# Tuning a nanobody against an ABM domain protein

The target is an ABM domain-containing protein from Verrucomicrobiae: MFAVVVTIKAVSGKADDMIKALENNARHSRQEESCLKWEWSRHVDDPDKFAIYELYTDREAFLAHKASEHFAHWVEESTPCIEEKVAGQYDVTDPDVR

The binder starts as this nanobody, numbered sequentially along its chain: QVQLQESGGGLVQAGGSLRLSCAASGYISSDTIFGWYRQAPGKEREFVAAILSGDIIEYADSVKGRFTISRDNAKNTVYLQMNSLKPEDTAVYYCAARTADDDYKQYWGQGTQVTVSS

In silico complex, binder last:
Amino acid sequence: MFAVVVTIKAVSGKADDMIKALENNARHSRQEESCLKWEWSRHVDDPDKFAIYELYTDREAFLAHKASEHFAHWVEESTPCIEEKVAGQYDVTDPDVR
Amino acid sequence: QVQLQESGGGLVQAGGSLRLSCAASGYISSDTIFGWYRQAPGKEREFVAAILSGDIIEYADSVKGRFTISRDNAKNTVYLQMNSLKPEDTAVYYCAARTADDDYKQYWGQGTQVTVSS
Repeated sequence: MFAVVVTIKAVSGKADDMIKALENNARHSRQEESCLKWEWSRHVDDPDKFAIYELYTDREAFLAHKASEHFAHWVEESTPCIEEKVAGQYDVTDPDVR
Repeated sequence: QVQLQESGGGLVQAGGSLRLSCAASGYISSDTIFGWYRQAPGKEREFVAAILSGDIIEYADSVKGRFTISRDNAKNTVYLQMNSLKPEDTAVYYCAARTADDDYKQYWGQGTQVTVSS
């Protein structure tokens, strides 16, 4: 499995637009057969901070997600809302298979 | 920093074929995603096709089975083979590219006109 962890600081005043973009991306990503999890969260102290946890069957599934039209739409909608973004890509070495 | 130049548009009769080309320059890598979009008069720009690799390709439902996207990495060129053209395929066709280096920001060509006469 392949995981992606993203943190975002939204531009002041753009949090609602960021949420619309997050909701749309989440809805479409969850329809991808090889996207096992796509969750976004809001920071407990800063309403302009968000986190995204993404889980895919493998790196190729993540690349297909990046190649999708709904991902291109996410980039277009979210980029004006982003002040800072940090993303990491991870191989899952101890998967939760319960 | 990707620059895109479309070619191959023109006038064609319904049922005919065209092949669009898009020459890319600037930073192009194996993880660059190319796409084709189109915009008919009075309509919003719509997705046509995208390619990352021979195994990672997406088509809009309206063109599946008629259009084929491909890429030549040696020439940094992407193609759209359009077969069985219909009058409703009439539009300006735009090449697009996105890469990880710019957080998948989409770059656009200037467009090429395709006109399908009935």

Every structure and effect on binding described here comes from computation, not experiment.

## 1. What does Asp103Thr/Tyr104Ala/Gln106Ser do in CDR3?

This mutant ranks far worse than the starting design. Originally, the binder's Asp103 forms a salt bridge with target Lys85, Tyr104 rests against target Lys66 and Phe71, and Gln106 grazes target Ala72. With the charge and ring gone, no reliable binding pose emerges, though no single substitution can be blamed.

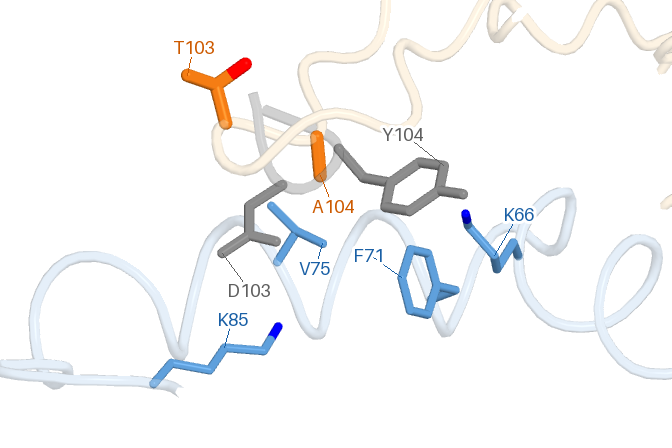
Tyr104Ala and Asp103Thr, with old side chains gray, new ones orange, and target Lys66, Phe71 and Lys85 blue. The close-ups each come from a single predicted structure, whose polar contacts are dashed; the description keeps to bonds found in a majority of the models.

## 2. How does Gly54Pro/Glu58Asp/Tyr104Leu fare?

It ranks better and becomes the incumbent, the best design so far. In CDR2, Pro54 makes no lasting contact, while Asp58 keeps the hydrogen bond to target Glu69's backbone and adds packing against Ser68. Leu104 settles on target Ile82 and Lys85, a different site from the tyrosine's.

The whole pose shifts. Binder Tyr37 loses target Glu69, and binder Arg98 loses a hydrogen bond to Ala67, but Phe47 and Arg98 reach target Ala72 and Val75, respectively. The credit belongs to the combination.

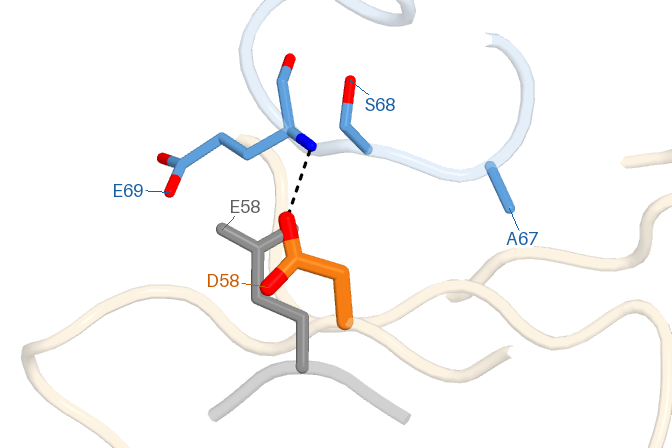
Glu58Asp beside target Ala67, Ser68 and Glu69.

## 3. What comes of Leu52Phe/Ala100Phe/Asp103Glu?

The mutant underperforms badly in silico. Phe52 keeps leucine's contact with target Leu63. Phe100 spreads over target Phe62, Leu63, Lys66 and Gln89, and Glu103 pairs with Lys85 as well as Lys66, the aspartate's current partner. However, Ala100's backbone hydrogen bond to Lys66 disappears, so the added bulk may come at the expense of fit.

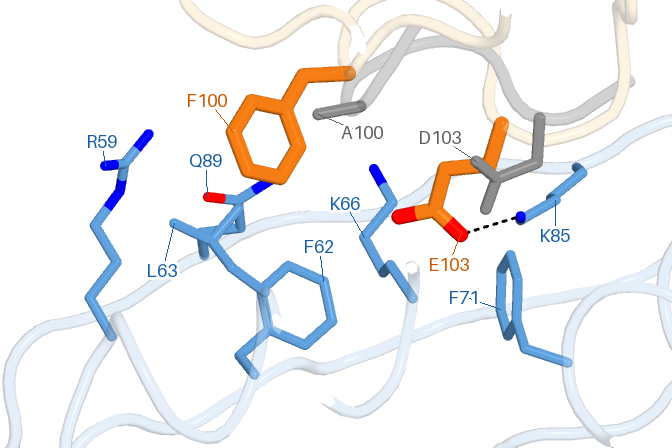
Asp103Glu and Ala100Phe near target Phe62, Lys66 and Lys85.

## 4. What happens with Arg98Trp?

This CDR3 substitution is predicted to be strongly deleterious. Arg98 hydrogen-bonds to the backbone of target Lys66 and lies against Phe71 and Val75. Tryptophan keeps the bond but loses that packing. Arginine's long, flexible side chain probably suits this helical surface better than a rigid ring.

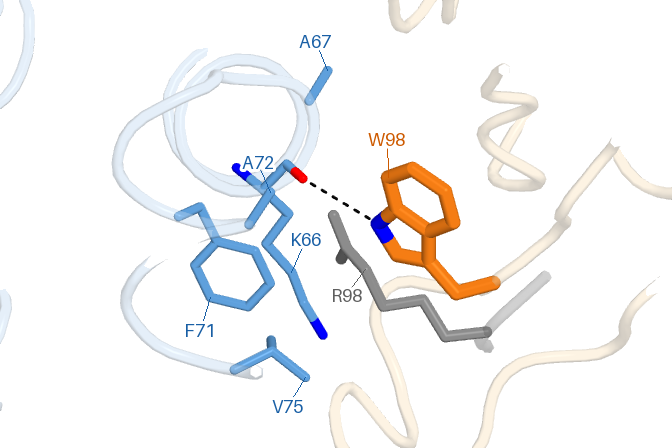
Arg98Trp with target Lys66, Phe71 and Val75.

## 5. Does Asp58Arg change the ranking?

Yes, it ranks worse. A positive charge near target Glu69 might seem attractive, but Asp58 bonds to that residue's backbone. Arginine gives up this bond and the Ser68 contact, and rests on target Ala67 instead. Backbone recognition appears to matter more here than opposite charges.

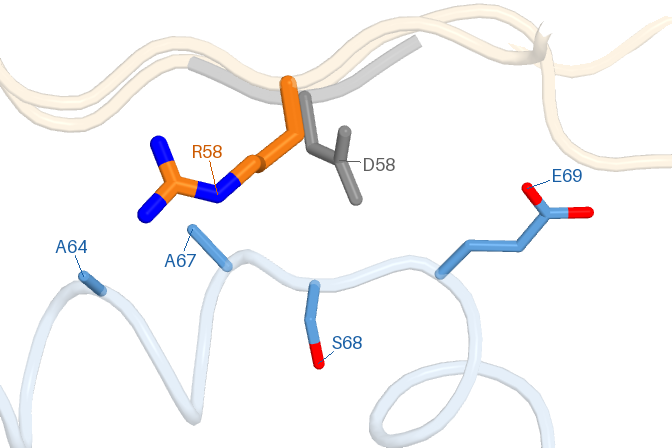
Asp58Arg alongside target Ala67, Ser68 and Glu69.

## 6. Where does Ile56Tyr/Asp103Tyr/Leu104Val land?

It ranks far below the incumbent, with no dependable pose. The substitutions alter Ile56's hydrophobic contact with target Leu63 and Ala64, remove the charge that pairs with target Lys66, and shorten the side chain on target Ile82 and Lys85. Any of these could contribute.

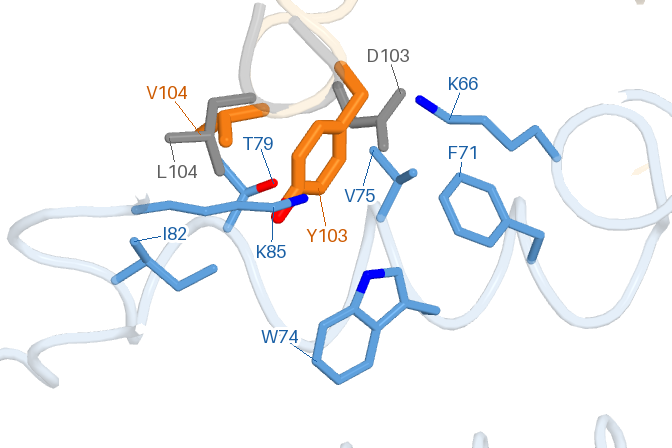
Asp103Tyr and Leu104Val overlaid on the incumbent's pose, near target Lys66, Ile82 and Lys85.

## 7. What is the effect of Asp31Tyr/Arg98Asn/Asp103Asn?

The predicted effect is severely deleterious, and the pose becomes uncertain. Asp31 in CDR1 only brushes target Arg59, but Arg98 and Asp103 both engage target Lys66. Asparagine has neither arginine's reach nor aspartate's charge, making these CDR3 substitutions the likelier culprits.

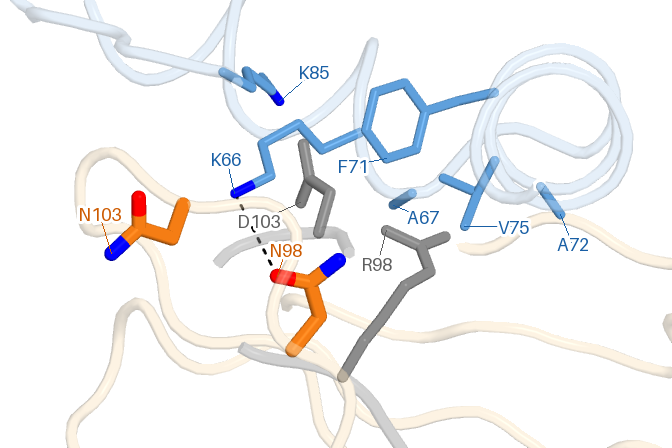
Arg98Asn and Asp103Asn around target Lys66, Phe71 and Val75.

## 8. What does Leu104Gly do?

The mutant underperforms the incumbent in silico. Leucine packs against target Ile82 and Lys85, whereas glycine merely skims Thr79. This lone substitution suggests that the nonpolar side chain is useful, although glycine's flexibility could also play a part.

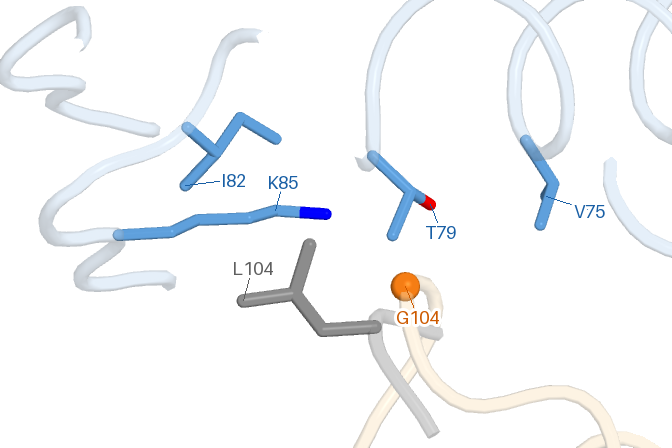
Leu104Gly facing target Thr79, Ile82 and Lys85.

## 9. How does Asp103Leu compare?

It ranks far worse. Leucine is close to aspartate in size but cannot form the salt bridge with target Lys66, and this substitution alone leaves no trustworthy pose. The charge likely helps anchor CDR3, and its removal could also account for mutants 1, 6 and 7.

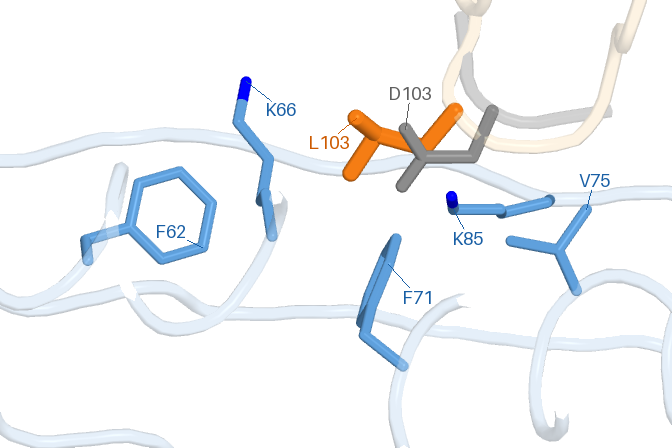
Asp103Leu near target Lys66, Phe71 and Lys85.

## 10. What about Leu52Gly/Asp58Asn/Leu104Tyr?

Together they are predicted to be highly deleterious. Tyr104 retains target Ile82 and Lys85 and adds a hydrogen bond to Trp74. In CDR2, though, Gly52 abandons target Leu63, and Asn58 bonds to the backbone of Ala67 instead of Glu69. Those losses may outweigh the new contacts.

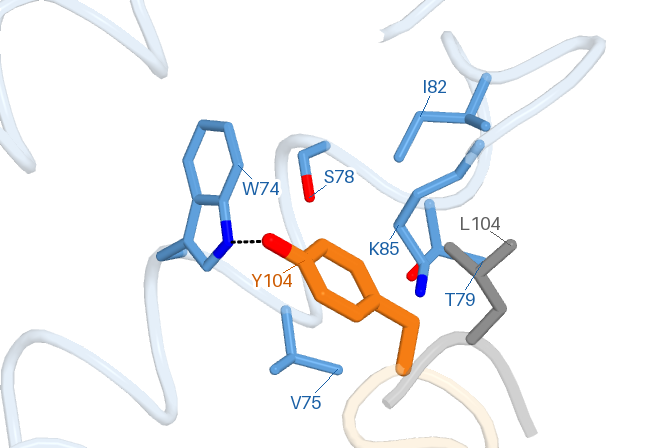
Leu104Tyr with target Trp74, Ile82 and Lys85.

## 11. How does Ile33Ala/Asp55Pro/Arg98Met turn out?

This mutant ranks much worse and has no convincing pose. Alanine trims the CDR1 side chain resting on target Lys66 and Ala67, and methionine lacks the group arginine uses to bond to Lys66's backbone. Pro55 removes a charge near target Glu60, but any benefit is hidden in the combination.

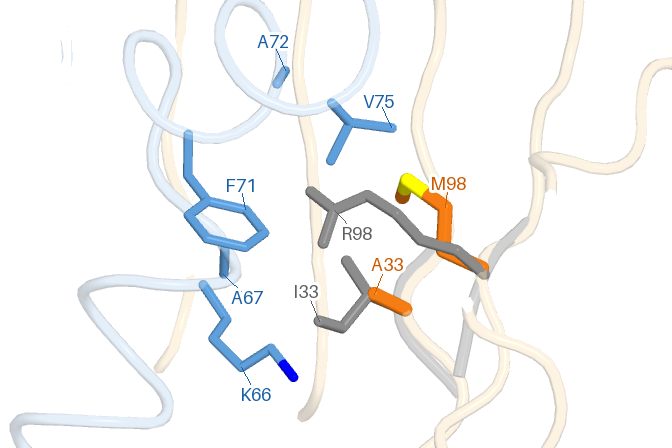
Arg98Met and Ile33Ala overlaid on the incumbent's pose, by target Lys66, Ala67 and Phe71.

## 12. What follows from Ile33Trp?

It underperforms by a wide margin in silico. Isoleucine touches both Lys66 and Ala67 on the target, while the larger tryptophan holds only Ala67. The site seems to need a compact hydrophobic shape that a broad ring cannot match.

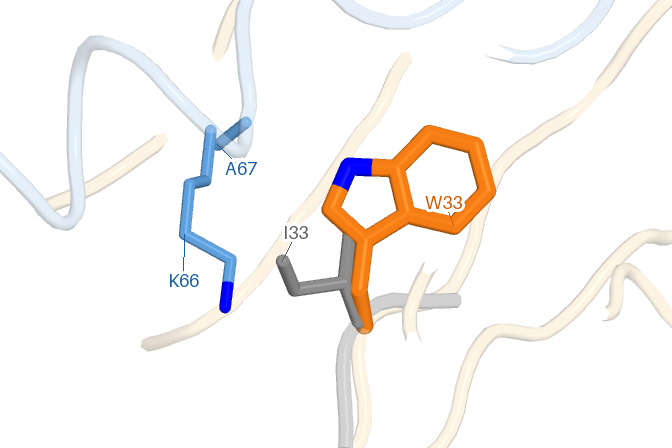
Ile33Trp against target Lys66 and Ala67.

## 13. Does Asp31Leu make a difference?

Yes, it is predicted to be beneficial, and the mutant becomes the incumbent. Leu31 brushes target Arg59, as aspartate did, and now Leu63 too. Elsewhere, binder Asp103 gains packing on target Val75. A nonpolar residue may suit the edge of the Leu63 patch, but such light contacts do not fully explain the gain.

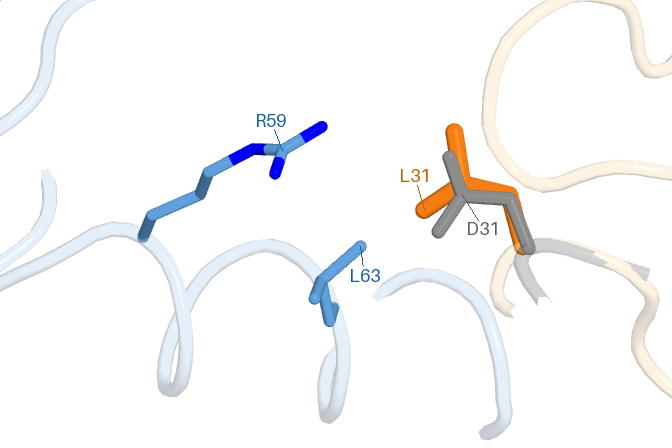
Asp31Leu near target Arg59 and Leu63.

## 14. Where does Asp55Ser/Tyr59Phe/Ala100Val rank?

It outperforms the incumbent in silico and takes its place. Ser55 removes a negative charge beside target Glu60. Val100 packs against target Phe62 and Leu63 while keeping the backbone hydrogen bond to Lys66 that Phe100 lacked. Phe59, like the tyrosine, hardly meets target Glu69, and Leu104 picks up target Thr79. Reduced repulsion and better packing are both plausible causes, and neither is tested alone.

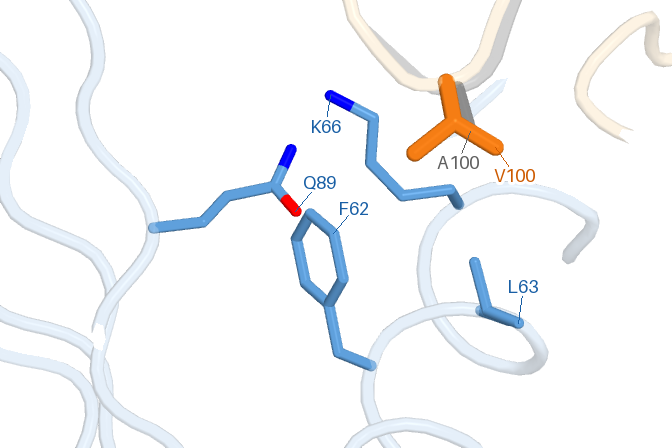
Ala100Val beside target Phe62, Leu63 and Lys66.

## 15. What results from Ile33His/Ile56Tyr/Gln106Asn?

The mutant ranks far worse, and its pose cannot be assigned reliably. Gln106 only grazes target Val75, so suspicion falls on the isoleucines. Rings with polar groups may fit poorly where Ile33 meets target Lys66 and Ala67 and where Ile56 meets Leu63 and Ala64.

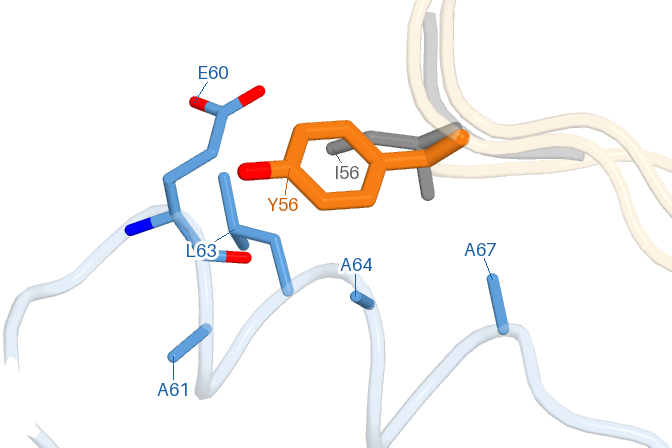
Ile56Tyr overlaid on the incumbent's pose, next to target Leu63 and Ala64.

## 16. How does Asp58Ser/Arg98Tyr/Asp101Leu perform?

It falls far behind the incumbent in silico. Tyr98 preserves arginine's contacts with target Lys66, Phe71 and Val75. However, Ser58 trades target Ser68 and Glu69 for a backbone bond to Ala67, Leu101 loses aspartate's hydrogen bond to target Gln89, and Val100 slips off target Phe62. The damage may therefore lie away from position 98.

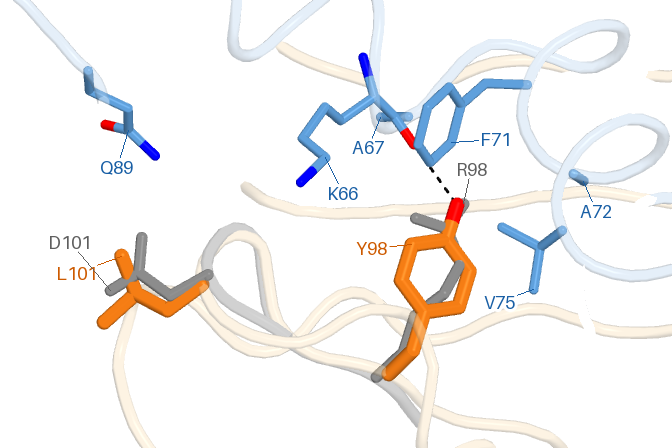
Arg98Tyr and Asp101Leu with target Lys66, Phe71, Val75 and Gln89.

## 17. What does Asp58Gln bring?

The substitution is predicted to be strongly deleterious. Glutamine still touches target Ser68 and removes the like-charge pairing with Glu69, but it loses the hydrogen bond to Glu69's backbone. Binder Asp103 also leaves target Val75. Only aspartate and glutamate make that bond among the residues tried, suggesting that a carboxylate here is worth some repulsion.

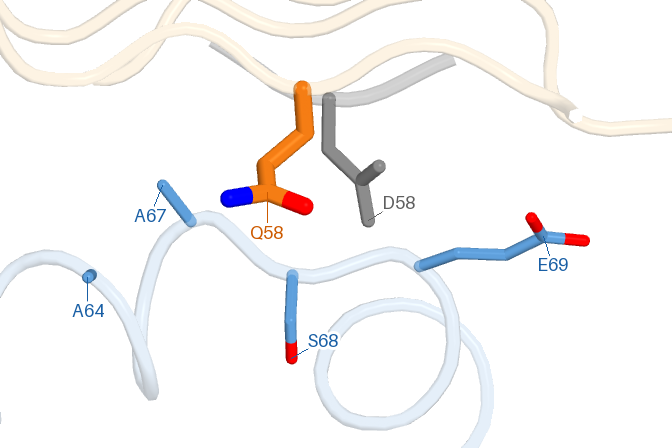
Asp58Gln by target Ser68 and Glu69.

## What does this target want from a binder?

Mutant 14 is the best overall, ranking far above the start with a confidently predicted interface. It carries Asp31Leu/Gly54Pro/Asp55Ser/Glu58Asp/Tyr59Phe/Ala100Val/Tyr104Leu.

Its sequence is: QVQLQESGGGLVQAGGSLRLSCAASGYISSLTIFGWYRQAPGKEREFVAAILSPSIIDFADSVKGRFTISRDNAKNTVYLQMNSLKPEDTAVYYCAARTVDDDLKQYWGQGTQVTVSS

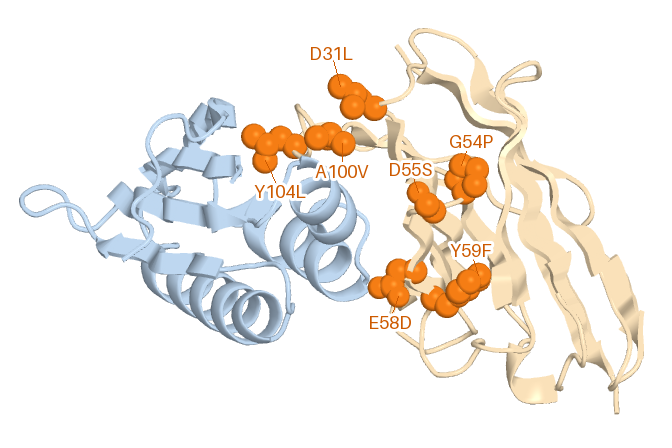
The final complex, with the target pale blue, the binder pale orange and the substituted side chains as orange spheres.

The predictions favor a few precise polar anchors. Binder Asp103 pairs with target Lys66 and Lys85, Asp58 bonds to Glu69's backbone, and Asp101 bonds to Gln89. Arg98 combines a bond to Lys66's backbone with packing on Phe71 and Val75. Single substitutions support keeping Asp58, Arg98 and Asp103.

Around these anchors, the models prefer medium-sized aliphatic side chains: binder Ile33 on target Lys66 and Ala67, Leu52 and Ile56 around Leu63, Val100 on Phe62 and Leu63, and Leu104 on Thr79, Ile82 and Lys85. Framework Phe47 covers target Glu69 and Ala72. At the rim, leucine beats aspartate at binder position 31, and a neutral residue at 55 may help.

The predictions argue against removing the carboxylates at binder positions 58 and 103, placing tryptophan at 33 or 98, or stripping the side chain from 104. Extra contacts offer little promise when they cost a backbone hydrogen bond.